Student: The starting design is a 126-residue nanobody against an HxlR-family DNA-binding transcriptional regulator from Actinomycetes.

Target: MPHRELDVDSLRPYCPYYAAAMDMLGRRWAATVLRALLGGATRFSDIAGAVPGMTDKLLSQRLKDLEADGLVERSVQPTTPVRIEYRLTPKGAALGKVLLELNRWALEWVELPADR

Starting nanobody: EVQLVESGGGLVQPGGSLRLSCAASGFTFGVFYMSWVRQAPGKGLEWIGRISDDGSTKYNPSLKSLVTISRDNSKNTLYLQMNSLRAEDTATYYCARIDFWGELDPEDELYNLDYWGQGTTVTVSS

Predicted complex (target, then binder):
């Protein structure tokens, strides 16, 4: 006996909240930048070092996108010289559990290509 | 800056109990697995146990009856409760963070501990 049959007529075509979340996270490197911030990276150079293969130009664009989405805030520290720091907002930090579960799934199911 | 600061160590008599705390800051504590490790004077590191983000635990079998690990994610704090303490439990006790990328149940439980506190010293003596 199936536990539940899918009632196709009751399905919505998509959830607009889910679709918006996927637009935020689906940009190349966006979720990986969020993971670096979850781990405590705050400076541009620290975030760049945590995401090898991403150019500085792309990181700059991703941080602007994440800020516009309300996931990341940029602050200016009153030091000499002035220091720019990036931090998760409460909204951005709340995605941590989603990213943790994705990592758990990836560790179990993703098979990385051999030497190519 | 990632910081882990242990507290609650001190002198305790054999048979006594002690609760250690680890205050975490500089990262999103609630999504990281955490570990306790100890080092007796002149000895190597001994893994005590780990706790998942939602509170599930795994312990070193030789210490399981002695210890309980818990966490309060609202306070960014990790705890180690120790009971029925013996002289051989004299050690420096460290709070450590498990790397977010790391394997969840590795063969070497000290593997992928990416940040450590400075430790708190427990002395069990009459």

How does it sit?

Tutor: All structures and binding effects here are computed, with no binder made or assayed. Numbering is sequential along each chain, without an antibody scheme.

The site is mostly helical. In CDR1, the binder's Phe27, Thr28 and Phe32 cover the target's Leu38 and Gly39, while binder Gly30 and Val31 meet target Lys97. Binder Tyr33 and CDR2's Asp53 reach target Arg104. In CDR3, Arg97 hydrogen-bonds to the backbone of target Gly39, and the binder's Phe100 and Trp101 lie against target Arg35.

Student: Can the V31N mutant out-bind the starting design?

Tutor: No, it is predicted to fall far short. Binder Val31 rests against the target's Gly96 and Lys97, whereas the mutant has no reliable placement. A polar amide probably substitutes poorly for that small hydrophobic contact.

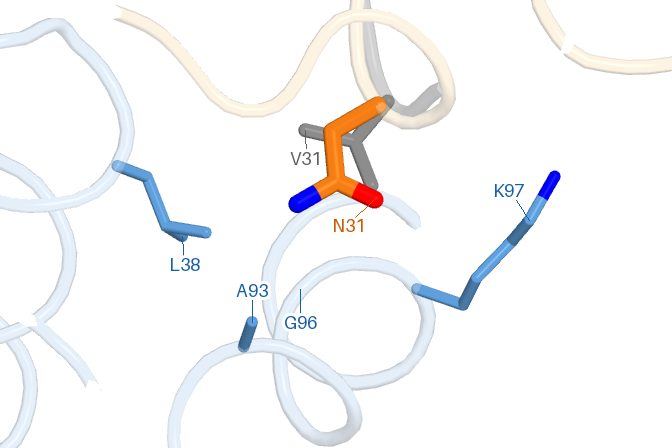
V31N overlaid on the earlier pose near target Leu38, Gly96 and Lys97, with the old side chain gray, the new one orange and target residues blue. Only one of the repeated predictions is pictured each time, with dashes for its possible hydrogen bonds; the discussion ignores those that don't recur across predictions.

Student: Is binding impaired by F100E?

Tutor: Yes, predicted binding is badly impaired. Binder Phe100 touches the target's Arg35, Leu99 and Leu100, and with glutamate no convincing arrangement emerges. A charge beside those leucines may cost more than the nearby arginine repays.

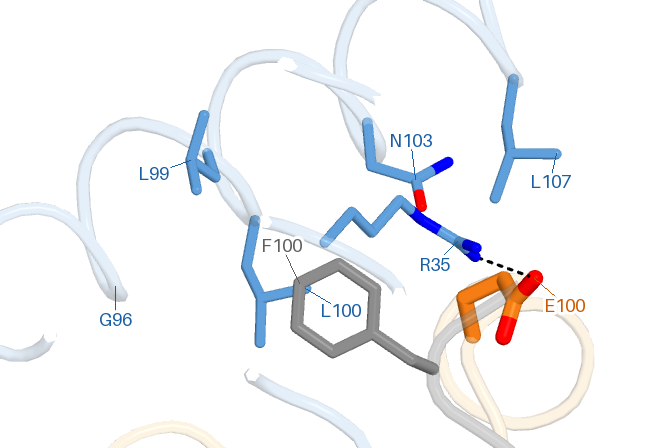
F100E beside target Arg35, Leu99, Leu100 and Asn103.

Student: Does T28M strengthen or weaken the complex?

Tutor: It weakens the modelled complex. Binder Thr28 leans on target Leu38, and their backbones share a hydrogen bond. The mutant's position is uncertain, but methionine may be too long for such a close approach.

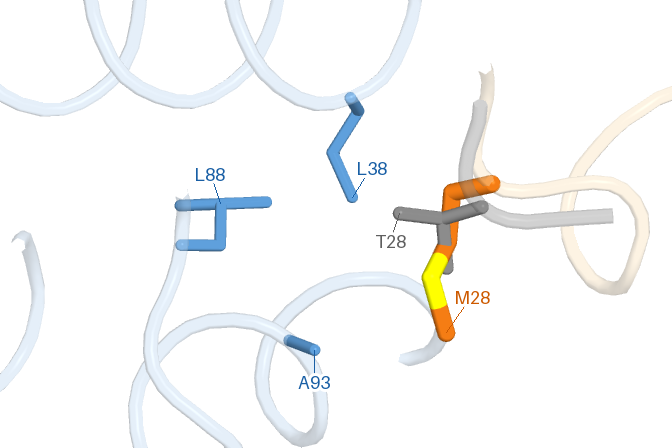
T28M near target Leu38, Leu88 and Ala93.

Student: Can D53V out-bind the incumbent, still our starting design?

Tutor: No, it is expected to fall short. Binder Asp53 forms salt bridges with the target's Lys97 and Arg104 and touches its Leu100. Valine cannot pair with those charges, which may explain why the mutant finds no settled fit.

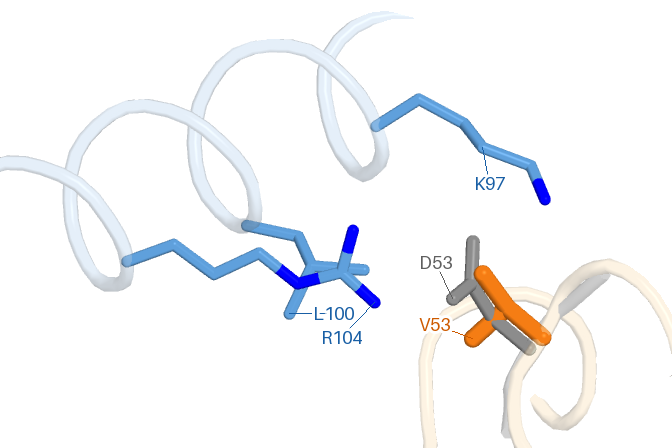
D53V overlaid on the earlier pose, with target Lys97, Leu100 and Arg104.

Student: Is binding impaired by F100N?

Tutor: Not at all; predicted binding is greatly enhanced, and this becomes the incumbent. Binder Asn100 gives up phenylalanine's packing and only grazes the target's Leu100 and Asn103. However, binder Trp101 now reaches target Leu38 and Leu99, and its backbone hydrogen-bonds to target Arg35. The smaller, neutral neighbour seems to let tryptophan settle onto the hydrophobic patch.

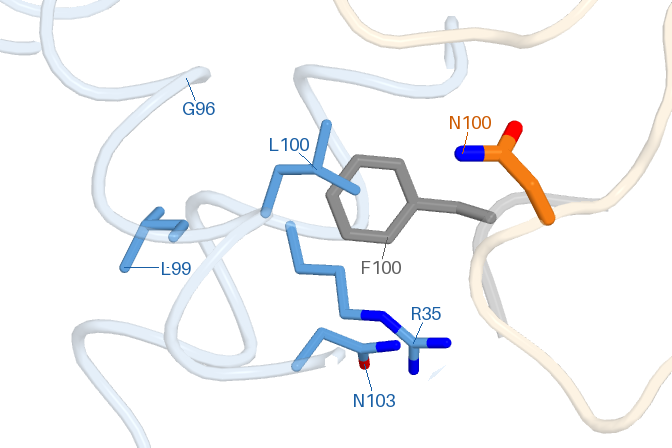
F100N among target Arg35, Leu99, Leu100 and Asn103.

Student: Does N100F/W101L strengthen or weaken the complex?

Tutor: It weakens it severely in the prediction, leaving no trustworthy pose. Phenylalanine undoes the previous change, and leucine offers less surface than Trp101, which spans the target's Arg35, Leu38, Leu99, Leu100 and Asn103. Both changes may contribute.

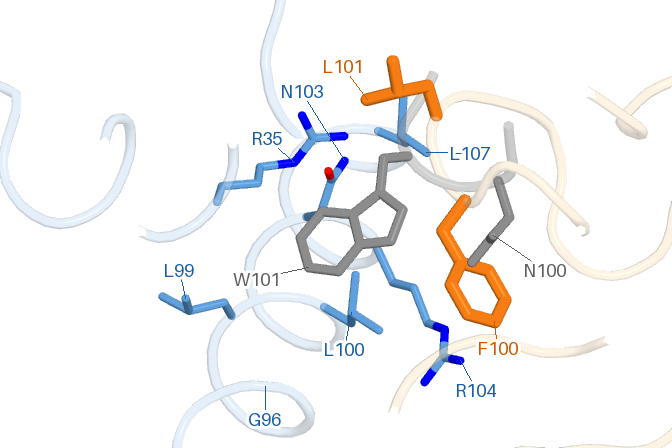
N100F/W101L with target Arg35, Leu99, Leu100 and Asn103.

Student: Can N100P/Y111G out-bind the incumbent?

Tutor: No, its computed binding falls far short. Binder Pro100 presses on target Leu100, which asparagine only brushed, while position 111 has no lasting contact either way. Binder Val31 gains contacts with target Leu100 and Arg104, and binder Tyr33 trades its hydrogen bond to that arginine for packing. The binder also loses Gly30's hydrogen bond to target Lys97 and Asp53's contact with target Leu100. Either change could be reshaping CDR3 and shifting the interface.

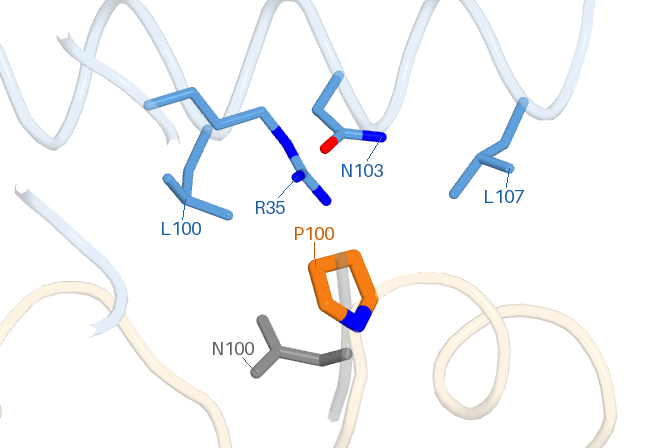
N100P near target Arg35, Leu100, Asn103 and Leu107.

Student: Is binding impaired by D53Q/W101D?

Tutor: Yes, heavily, according to the prediction, and the mutant cannot be placed with confidence. Glutamine removes the charge facing target Lys97 and Arg104, while aspartate replaces the ring covering the target's leucines. Both look costly, but their shares cannot be separated.

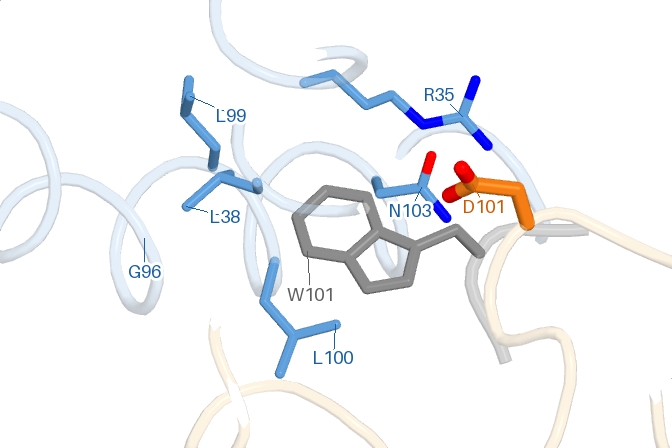
W101D overlaid on the earlier pose, with target Arg35, Leu38, Leu99 and Leu100.

Student: Does V31G/W101D strengthen or weaken the complex?

Tutor: It is predicted to weaken it greatly, with no dependable binding geometry. Glycine removes the side chain that meets target Gly96 and Lys97, and aspartate again offers charge to a largely hydrophobic patch. Neither change can take the blame alone.

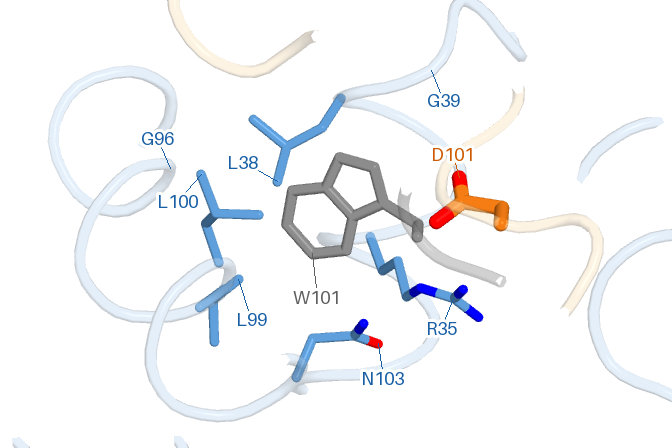
W101D overlaid on the earlier pose, near target Arg35, Leu38, Gly39 and Leu99.

Student: Can G102Q out-bind the incumbent?

Tutor: Yes, it is predicted to, so G102Q joins F100N in the incumbent. This CDR3 position only skims the target's Arg35 and Leu107, whether glycine or glutamine. The contacts do not explain the gain.

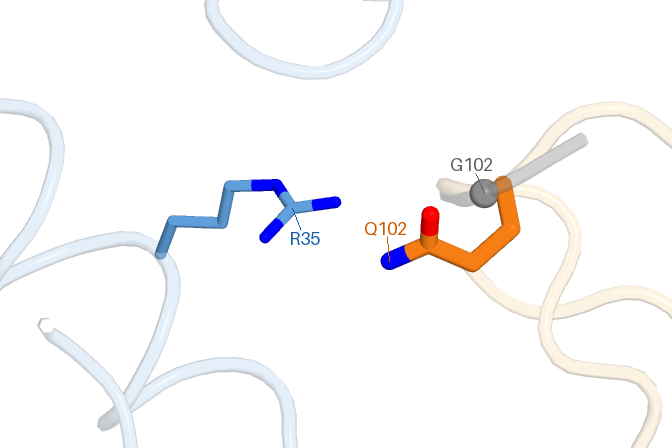
G102Q beside target Arg35.

Student: Is binding impaired by G30D?

Tutor: No, modelled binding is preserved, and the incumbent keeps Gly30. The hydrogen bond to target Lys97 comes from the binder's backbone, so aspartate makes it too. The added charge brings no evident benefit.

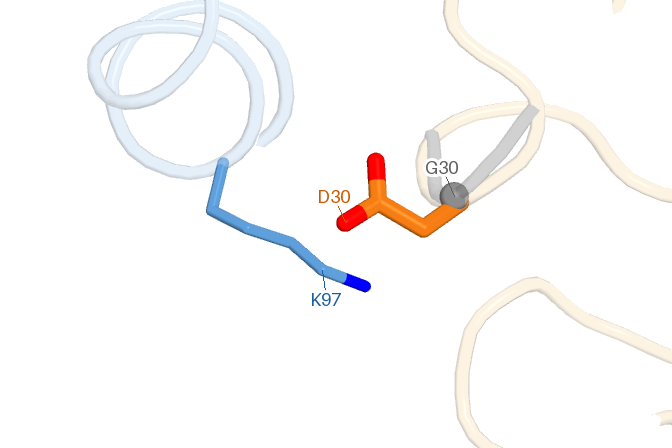
G30D beside target Lys97.

Student: Does Y33D strengthen or weaken the complex?

Tutor: It does neither in the prediction, so Tyr33 stays. Tyrosine hydrogen-bonds to target Arg104, which the shorter aspartate hardly reaches. Charge attraction may offset the lost bond, or that bond may matter little.

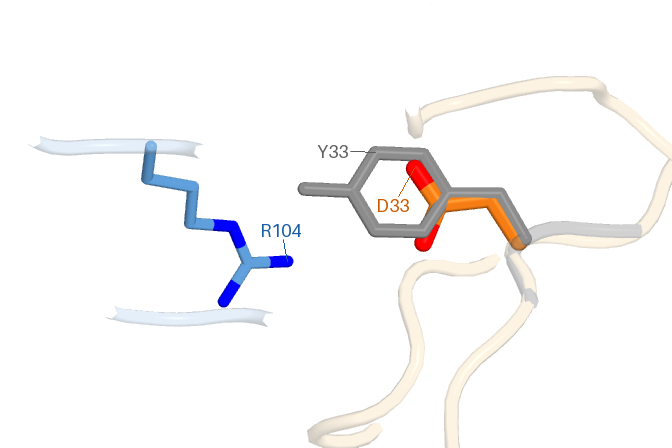
Y33D beside target Arg104.

Student: Can G30S out-bind the incumbent?

Tutor: No, the prediction is a tie, and the change is left behind. Serine keeps glycine's backbone hydrogen bond to target Lys97 and adds no new contact.

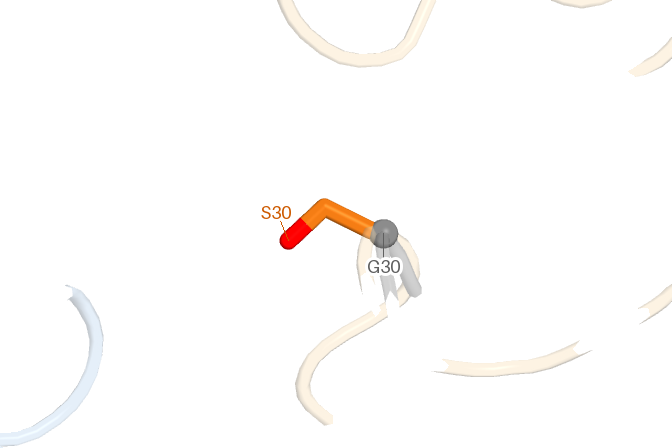
G30S, with no target residue close enough to draw.

Student: Is binding impaired by L104P/D108N?

Tutor: Not at all; computed binding is enhanced, and both changes enter the incumbent. Neither CDR3 position touches the target consistently, before or after. Yet target Arg35 gains a salt bridge with binder Asp99 and packing from binder Phe32, while losing its hydrogen bond to the backbone of binder Trp101. Proline's stiffness or the removed charge may reorganize the loop, but neither is examined alone.

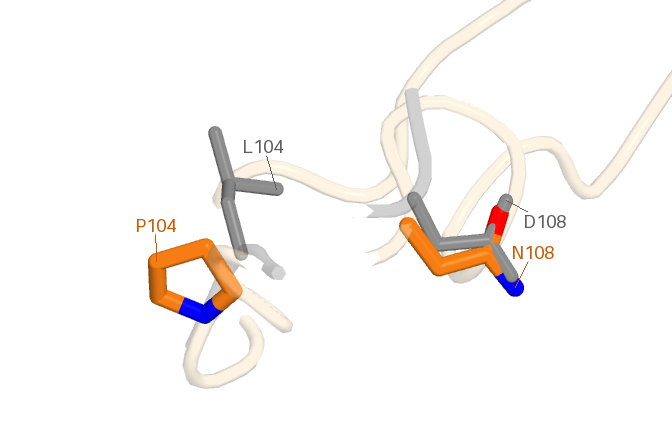
L104P/D108N, with no target residue near enough to show.

Student: On this background, does G30S strengthen or weaken the complex?

Tutor: Neither; expected binding is about the same, so Gly30 remains. Again, either residue's backbone bonds to target Lys97.

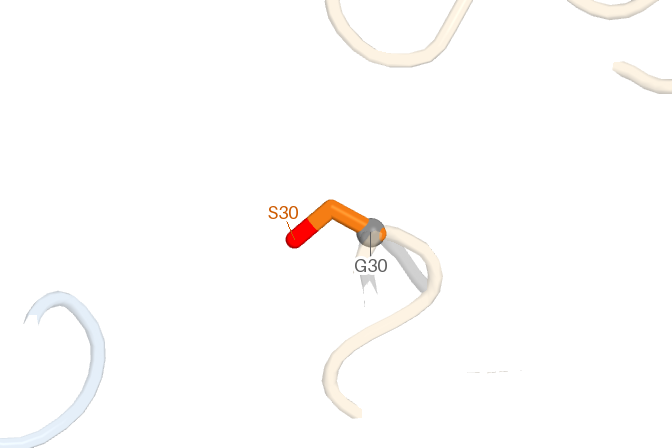
G30S on the updated binder, with no target residue in drawing range.

Student: Which design comes out best overall?

Tutor: The F100N/G102Q/L104P/D108N mutant, which has a confidently modelled interface and is predicted to bind far better than the start.

Its sequence: EVQLVESGGGLVQPGGSLRLSCAASGFTFGVFYMSWVRQAPGKGLEWIGRISDDGSTKYNPSLKSLVTISRDNSKNTLYLQMNSLRAEDTATYYCARIDNWQEPDPENELYNLDYWGQGTTVTVSS

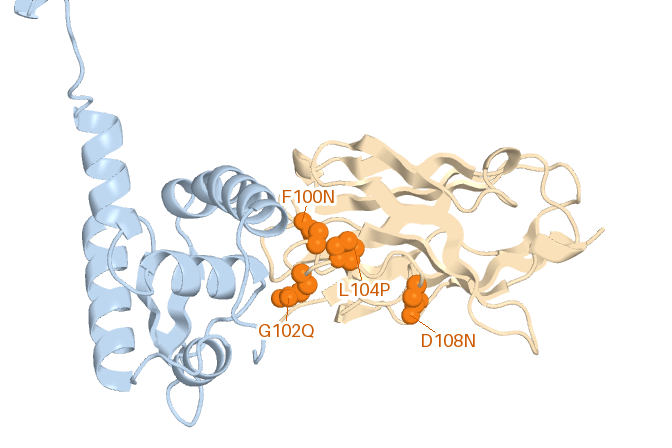
The whole final complex, with the target pale blue, the binder pale orange and the F100N/G102Q/L104P/D108N side chains as orange spheres.

Student: What does this target want from a binder?

Tutor: The predictions favor a large aromatic residue, binder Trp101, across the target's Leu38, Leu99 and Leu100, with a small, neutral Asn100 beside it in the binder. Around that patch they favor acids facing basic residues: binder Asp53 against target Lys97 and Arg104, and binder Asp99 against target Arg35.

In CDR1 they favor compact Thr28 and hydrophobic Val31. The binder's Phe27, Phe32 and Arg97 meet target Gly39, though no mutant probes them. Binder positions 30 and 33 tolerate the changes tried, while Gln102 and the Pro104/Asn108 pair help with little direct contact.

They disfavor phenylalanine or glutamate at binder position 100, methionine at 28, asparagine at 31, valine at 53, and N100P/Y111G. Replacing Trp101 also looks risky, although every mutant that does so carries a second change.